A lone tryptophan, set in a loop between cysteines and beside acidic residues, marked the binding site on the target, a bacterial 4Fe-4S ferredoxin-type domain-containing protein. Nothing here was measured experimentally; all structures and binding effects were computed.

Target sequence: MPLTNQRVDVPVIVDESKCLEKCVACIEVCPLDVLAKDPETGKAYMKYDECWFCLPCEKECPTDAITVKIPFLLR

Starting minibinder, 94 residues: SEFRRRMVELKRLVRRSSNPAEVMAEMADAVIEMNGKEELREALAGSVIQIDVSKYSEQRRQNNIAFARRLAENLGGEVFVEDGVVTKVLPPPQ

Folding the sequences together gives this model.
């Protein structure tokens, strides 16, 4: 069961218009397995909230669909 | 990519390993190598990140903590664990 409001304030944002349904690159490279495929859309989404913002998902995405929102820094 | 293949292999190993924490640390080292240590330090500098891992299985919780500790070690930060909450603190930019 998702433990966060994945559509609001999630650290990993997936642009569904760019995300390829058959691609699992971001899921395979996440050390903590926080990303999964949405069974309704076939697109990647953040299923768990235990993200340490380490960036492989963003860097391995072939369509640049993923943005990692690093948590609030000073000002 | 070579990094992607390596991560797939390490993630399979962590499920079978008698020492999952060491495999998680190896994953953290691989992530540092892939990003570049200074580049990742700059991206995360000054951050305080808290994750509540009490809602996950014991193994998933321990894997998360091990990864976070090794990541902090590589980037000059500290990790605190209290009541199922893991806090990673990275120093501000110089």
């Amino acid at each position: 069961m998702p433990l966060t409001n994945q559509r609001v304030d999630v650290p990993v944002i997936v642009d569904e218009s760019k995300c390829l349904e058959k691609c699992v690159a971001c899921i395979e490279v996440c050390p903590l397995d926080v990303l999964a495929k949405d069974p309704e859309t076939g697109k990647a989404y953040m299923k768990y909230d235990e993200c340490w913002f380490c960036l492989p998902c963003e860097k391995e995405c072939p369509t640049d669909a993923i943005t990692v929102k690093i948590p609030f820094l000073l000002r | 990519s070579e990094f992607r293949r390596r991560m797939v292999e390490l993630k399979r190993l962590v499920r079978r390993s008698s020492n999952p924490a060491e495999v998680m640390a190896e994953m953290a080292d691989a992530v540092i190598e892939m990003n570049g240590k200074e580049e990742l330090r700059e991206a995360l500098a000054g951050s305080v990140i808290q994750i509540d891992v009490s809602k996950y299985s014991e193994q998933r919780r321990q894997n998360n903590i091990a990864f976070a500790r090794r990541l902090a070690e590589n980037l000059g930060g500290e990790v605190f664990v209290e009541d199922g909450v893991v806090t990673k603190v990275l120093p501000p930019p110089q």

The binder's strands and fourth helix surrounded that tryptophan, target Trp52. Its first helix lay along target Glu28 and Val29, and its second and third helices covered target Cys54 to Pro56. This design was the first lead, and each trial was compared with the current lead.

Trial 1, Val8 to Arg and Ala43 to Arg in the binder, was predicted to strengthen binding. Arg8, in the first helix, added a salt bridge to valine's contact with target Glu28. In the third helix, where alanine had only grazed target Ile70, Arg43 lay against Leu55 and Ile70, paired with Glu58 and hydrogen-bonded to the Val68 backbone. Both charges plausibly suited this acidic surface, though their contributions were not separated. Both were kept.

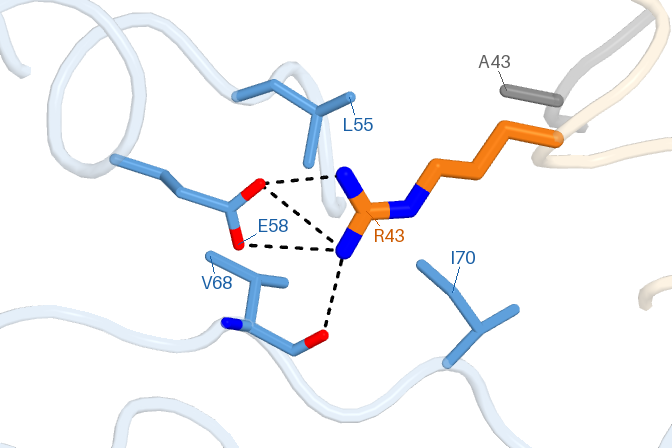
Binder Ala43 to Arg, with the old side chain gray, the new one orange, and target Leu55, Glu58, Val68 and Ile70 blue. These views use one predicted model apiece and draw its polar contacts as dashes; a bond that most other predictions lack is treated as absent in the text.

In trial 2, introducing Ala30 to Val and Asn35 to Val into the binder's second helix left predicted affinity about unchanged. Position 30 made no lasting contact either way. Val35 traded a hydrogen bond to the target's Cys54 backbone for packing against Leu55, Pro56 and Lys59, while binder Phe3 lost its contacts. Gains and losses may have cancelled, and neither change was kept.

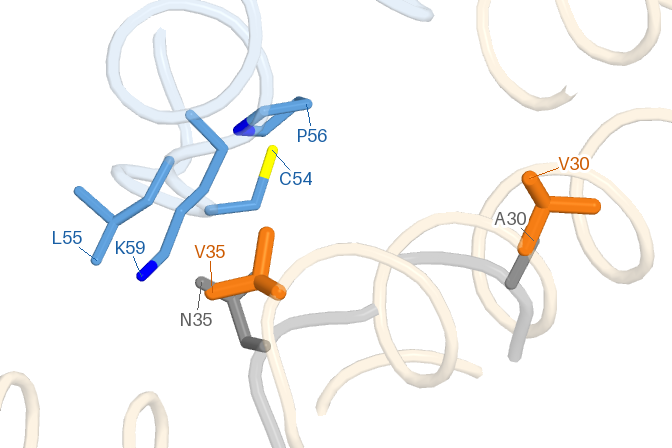
Binder Asn35 to Val and Ala30 to Val, with target Cys54, Leu55, Pro56 and Lys59.

Trial 3, binder Leu44 to Glu and Ala45 to Gly — predicted effect: neutral. In the third helix, leucine's packing against target Phe53 and Ile70 dwindled to glancing contact, and the adjoining loop glycine only brushed target Phe72. The contacts did not explain why this cost so little. The current lead stood.

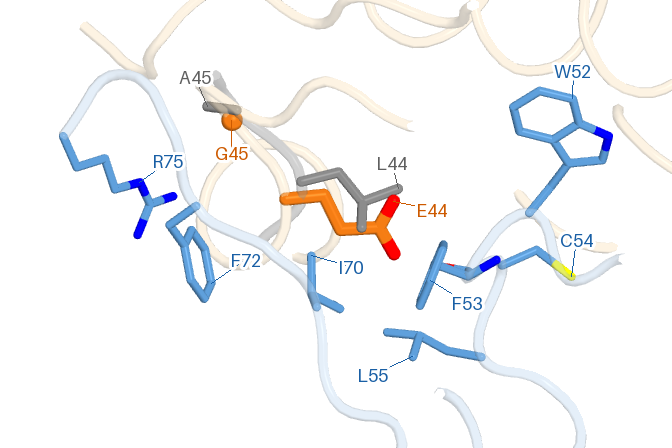
Binder Leu44 to Glu and Ala45 to Gly, with target Phe53, Ile70 and Phe72.

What binder Lys55 to Ser and Leu71 to Trp did in trial 4 was weaken predicted binding. Ser55, in a loop, gave up the salt bridge to target Asp49. Trp71, in the fourth helix, settled against target Cys54, while binder Leu44 left target Phe53. Either the lost charge or the added bulk could have been responsible, and both changes were dropped.

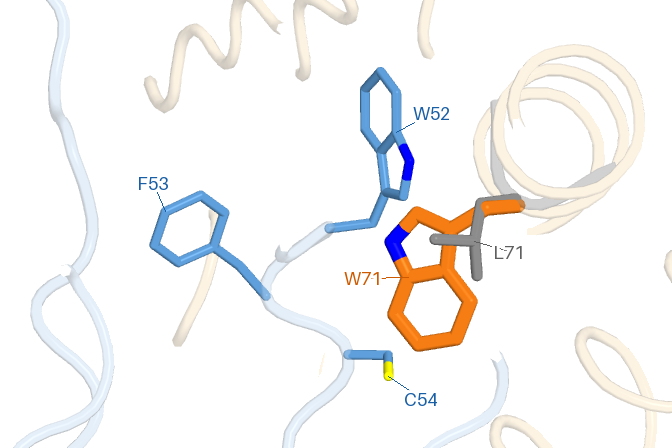
Binder Leu71 to Trp, with target Trp52, Phe53 and Cys54.

Trial 5, Val48 to Leu and Arg60 to Asp in the binder, left modelled binding much as it was. Position 48, on the first strand, skimmed target Pro71 with either side chain. In the fourth helix, Asp60 lost arginine's salt bridge to target Glu50 and its hydrogen bond to the Leu32 backbone, suggesting that these links were dispensable here. Neither change was adopted.

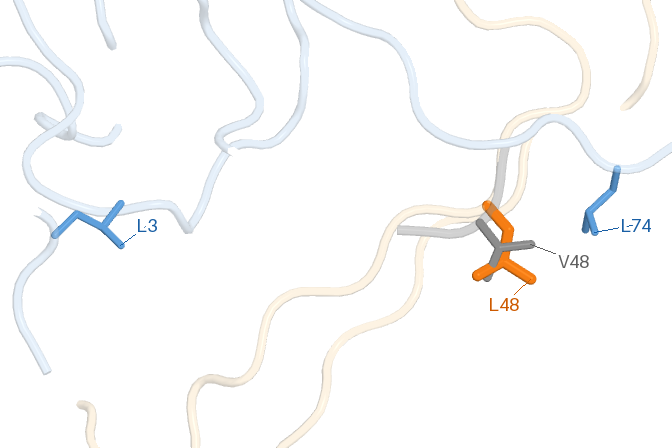
Binder Val48 to Leu, with target Leu3 and Leu74.

In trial 6, introducing Arg4 to Trp and Ser47 to Leu decreased the binder's predicted affinity. Trp4, in the first helix, reached target Val24 but replaced the salt bridge to Glu28 with a hydrogen bond. Leu47, on the first strand, newly met target Ile70. Extra packing perhaps failed to repay the lost charge pair, and the current lead remained.

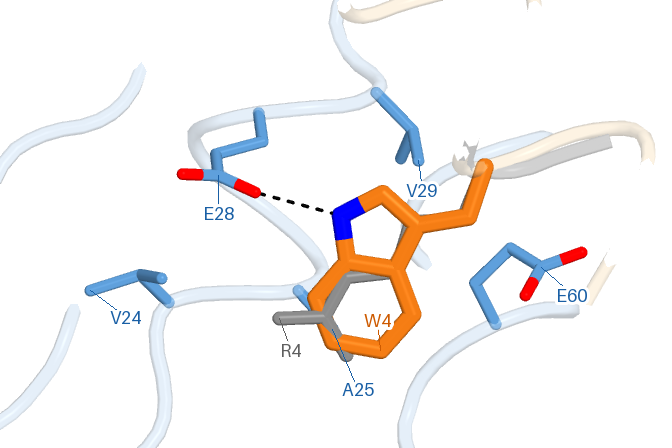
Binder Arg4 to Trp, with target Val24, Ala25, Glu28 and Val29.

Trial 7, binder Leu40 to Trp and Gln50 to Leu — computed effect: unfavorable. In the third helix, leucine had rested on target Leu55; tryptophan also covered Phe53 and Cys54 and hydrogen-bonded to their backbone. Binder position 50, on the first strand, stayed out of steady contact. The richer contacts did not account for the decline, and the pair was discarded.

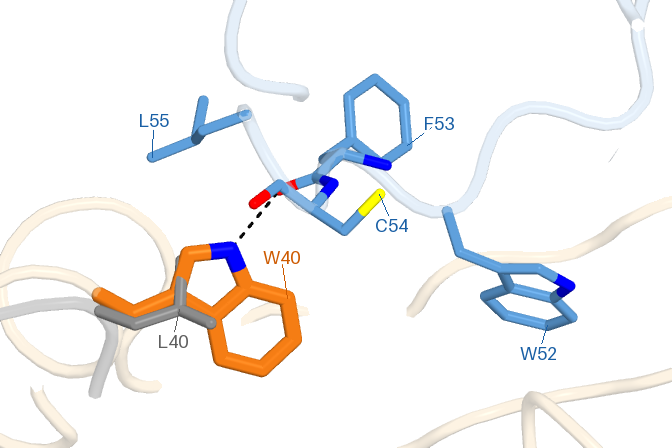
Binder Leu40 to Trp, with target Trp52, Phe53, Cys54 and Leu55.

What binder Asn35 to Val and Lys88 to Met did in trial 8 was strengthen predicted binding. Val35 again exchanged its hydrogen bond for contact with target Leu55, Pro56 and Lys59, this time without dislodging binder Phe3. On the third strand, Met88 leaned on target Trp52 as lysine had, but without a charge. Nonpolar side chains probably suited these patches, though Val35 had brought no gain in trial 2 and could not be credited alone. Both entered the current lead.

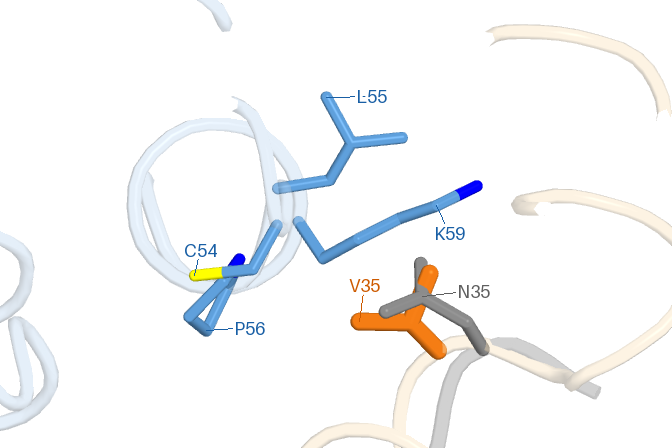
Binder Asn35 to Val, with target Cys54, Leu55, Pro56 and Lys59.

Trial 9, Phe67 to Leu and Met88 to Leu in the binder, left predicted binding about the same. Leu67, in the fourth helix, retained target Pro31, Leu32 and Trp52 but lost Cys54. Binder Leu88 still met target Trp52. Both sites seemed to accept another hydrophobic residue, but the current lead was retained.

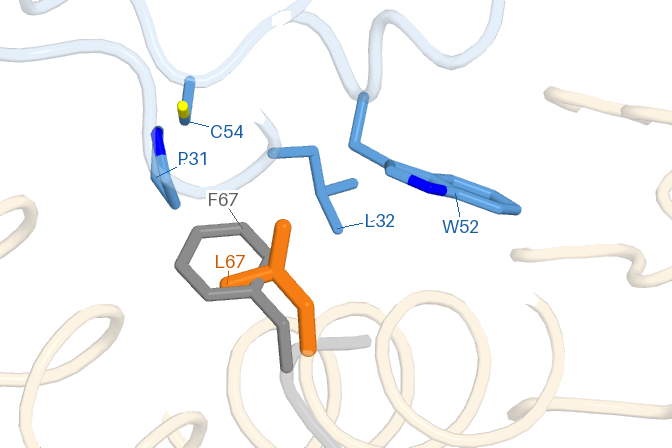
Binder Phe67 to Leu, with target Pro31, Leu32, Trp52 and Cys54.

In trial 10, introducing Val35 to Glu and Arg43 to Thr lowered the binder's computed affinity. Glu35 gained a salt bridge to target Lys59 but left Pro56. Thr43 touched only target Ile70, giving up Leu55, Glu58 and Val68. The new charge pair apparently could not cover these losses, and neither change was kept.

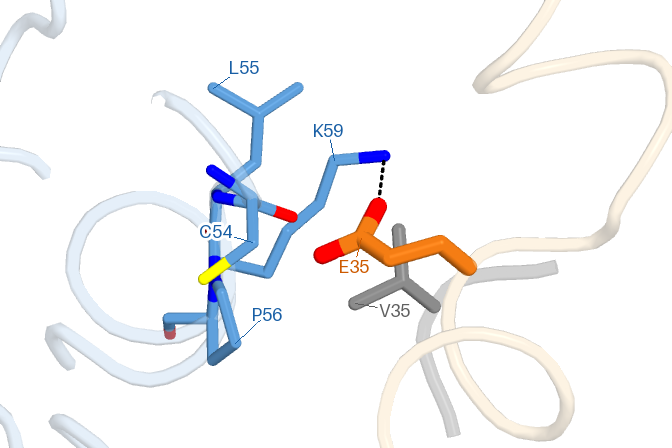
Binder Val35 to Glu, with target Cys54, Leu55, Pro56 and Lys59.

Trial 11, binder Arg4 to Ser and Lys11 to Tyr — predicted effect: strongly unfavorable. Ser4 lost the salt bridge to target Glu28 and scarcely reached the surface. Lys11, also in the first helix, had paired with target Asp33 and hydrogen-bonded to the backbone of Ile27, Glu28 and Cys30; tyrosine merely lay against Pro31, Leu32 and Asp33. An ammonium group can serve several carbonyls at once, so the helix had probably lost a polar anchor along with Arg4. The changes were rejected.

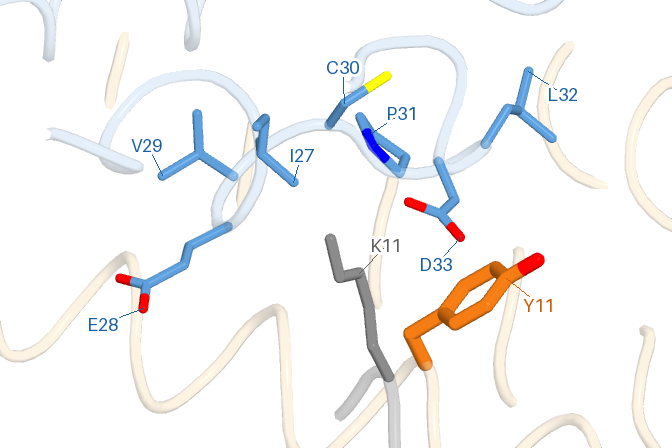
Binder Lys11 to Tyr, with target Ile27 through Asp33.

What binder Arg4 to Glu and Arg60 to Lys did in trial 12 was weaken modelled binding. Glu4 forfeited the salt bridge to target Glu28 and brought a like charge near target Glu60. Binder Lys60 still paired with target Glu50 but lost Tyr48 and the Leu32 backbone. Charge reversal seemed the likelier cause, since trial 5 had tolerated losing Arg60. The current lead held.

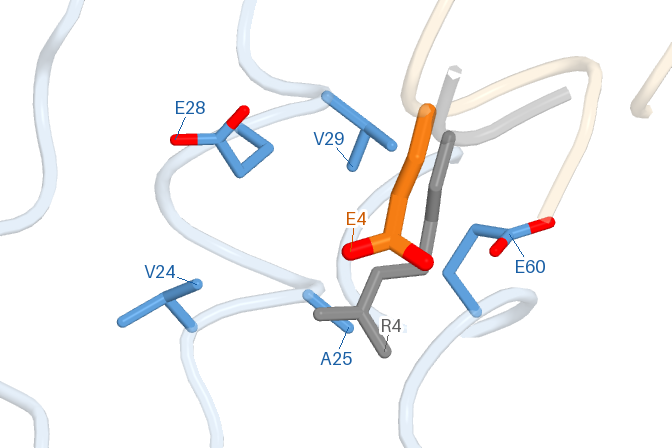
Binder Arg4 to Glu, with target Ala25, Glu28, Val29 and Glu60.

Trial 13, Ile51 to Val and Tyr56 to Lys in the binder, was predicted to strengthen binding. Val51, on the first strand, released target Cys51 but kept Glu50 and Trp52. In the following loop, Lys56 replaced tyrosine's hydrogen bonds to target Asp49 and Glu50 with salt bridges and left Tyr48, while binder Lys55 lost its own bridge to Asp49. A cation shared between neighboring acids was a plausible benefit, though not tested alone. Both changes were carried forward.

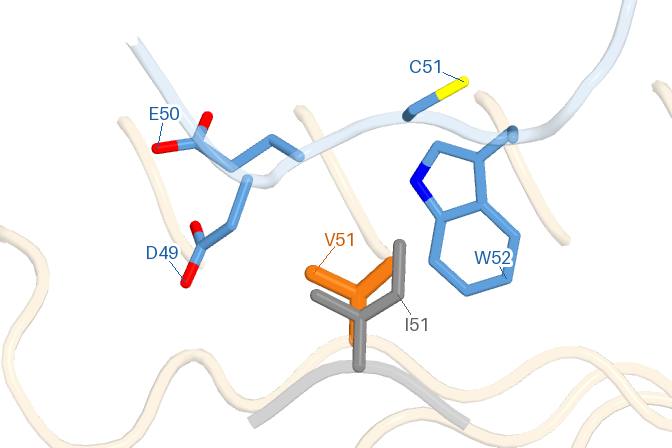
Binder Ile51 to Val, with target Asp49, Glu50, Cys51 and Trp52.

In trial 14, introducing Phe3 to Arg and Leu71 to Met left the binder's expected affinity essentially unchanged. Arg3 abandoned phenylalanine's contacts with target Val29, Pro56 and Glu60, and binder Met71 loosened against target Cys54. Binder Met34 picked up target Val29 and Pro56, possibly compensating. Neither change was taken up.

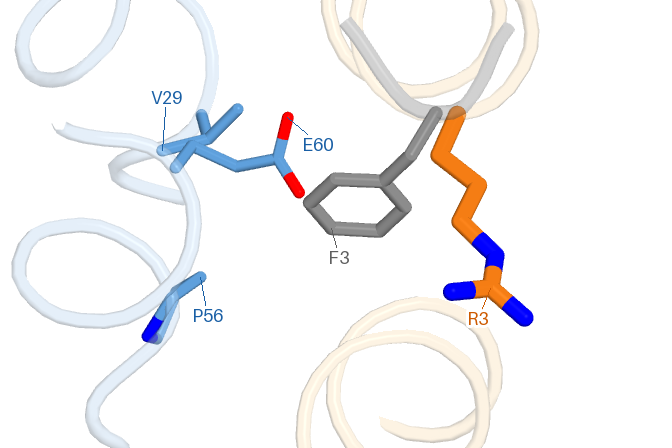
Binder Phe3 to Arg, with target Val29, Pro56 and Glu60.

Trial 15, binder Arg4 to Tyr and Met88 to Phe — computed effect: strongly unfavorable. Tyr4 lay along target Ala25, Glu28 and Val29 without arginine's salt bridge. Phe88 still met target Trp52, while binder Leu71 came off target Cys54. The missing charge and a rigid ring beside Trp52 may both have hurt, and the pair was dropped.

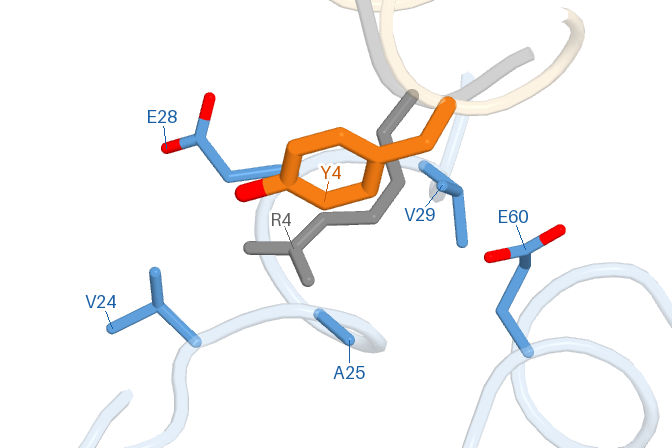
Binder Arg4 to Tyr, with target Ala25, Glu28, Val29 and Glu60.

What binder Ser47 to Trp and Arg60 to Phe did in trial 16 was weaken predicted binding. Where serine had hardly reached, Trp47 spread over target Ile70, Pro71 and Phe72. Binder Phe60 touched target Glu50 but lacked arginine's polar links. Binder Lys56 also lost its bridge to target Asp49, and binder Asn64 its hydrogen bond to target Glu50. This wider disruption may have mattered more than losing Arg60 itself. The current lead stayed.

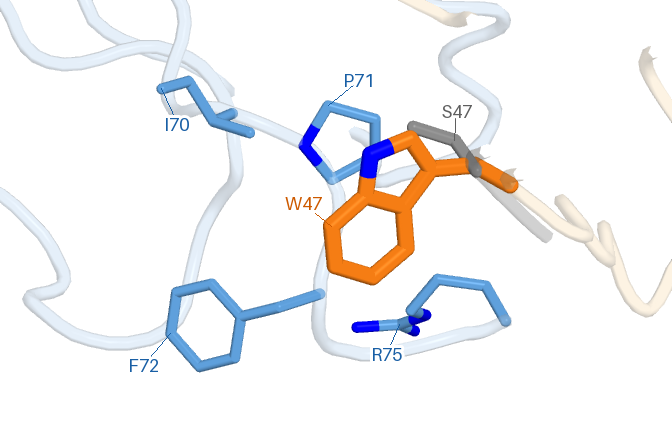
Binder Ser47 to Trp, with target Ile70, Pro71, Phe72 and Arg75.

Trial 17, Arg4 to Tyr and Leu71 to Ile in the binder, weakened computed binding. Tyr4 again lacked the salt bridge to target Glu28, and binder Ile71 withdrew from target Cys54. The decline was smaller than in trial 15, hinting that Phe88 had carried a cost of its own. Neither change was kept.

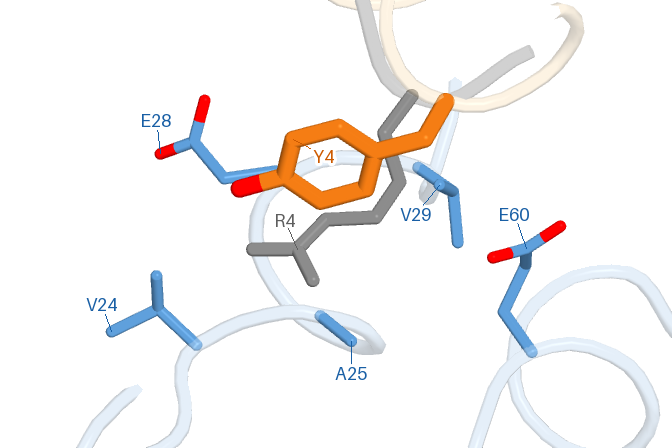
Binder Arg4 to Tyr, with target Val24, Ala25, Glu28, Val29 and Glu60.

The best design overall came from trial 13 and was predicted to bind far better than the start, with a confidently modelled interface. It carried Val8 to Arg, Asn35 to Val, Ala43 to Arg, Ile51 to Val, Tyr56 to Lys and Lys88 to Met.

Final sequence: SEFRRRMRELKRLVRRSSNPAEVMAEMADAVIEMVGKEELRERLAGSVIQVDVSKKSEQRRQNNIAFARRLAENLGGEVFVEDGVVTMVLPPPQ

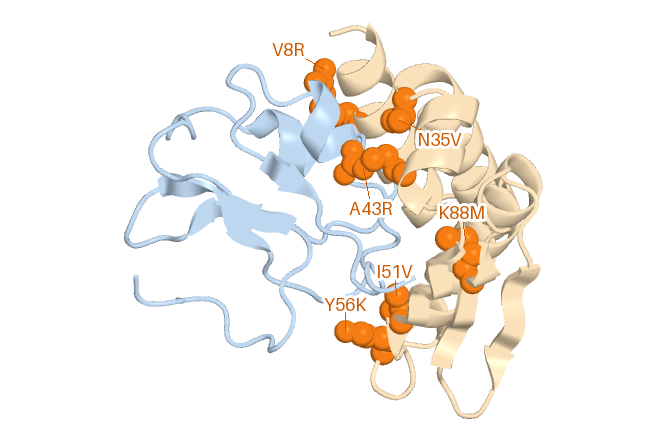
The final complex, with the target pale blue, the binder pale orange, and side chains that differ from the start as orange spheres.

The predictions favored a hydrophobic center ringed by positive charge. At the rim, they favored binder Arg4 and Arg8 at target Glu28, binder Lys11 at target Asp33 and the nearby backbone, binder Arg43 at target Glu58, and binder Lys56 at target Asp49 and Glu50. In the center, they favored nonpolar side chains: binder Ile49, Val51, Phe67 and Met88 around target Trp52, with leucine tolerated at binder positions 67 and 88, and binder Val31, Val35 and Leu40 over target Cys54 to Pro56.

They weighed against replacing binder Arg4, which fared worse in every pairing, and against new aromatic residues at binder positions 11, 40, 47, 60, 71 and 88, even where these added contacts. Because changes came in pairs, each single-position preference remained an inference.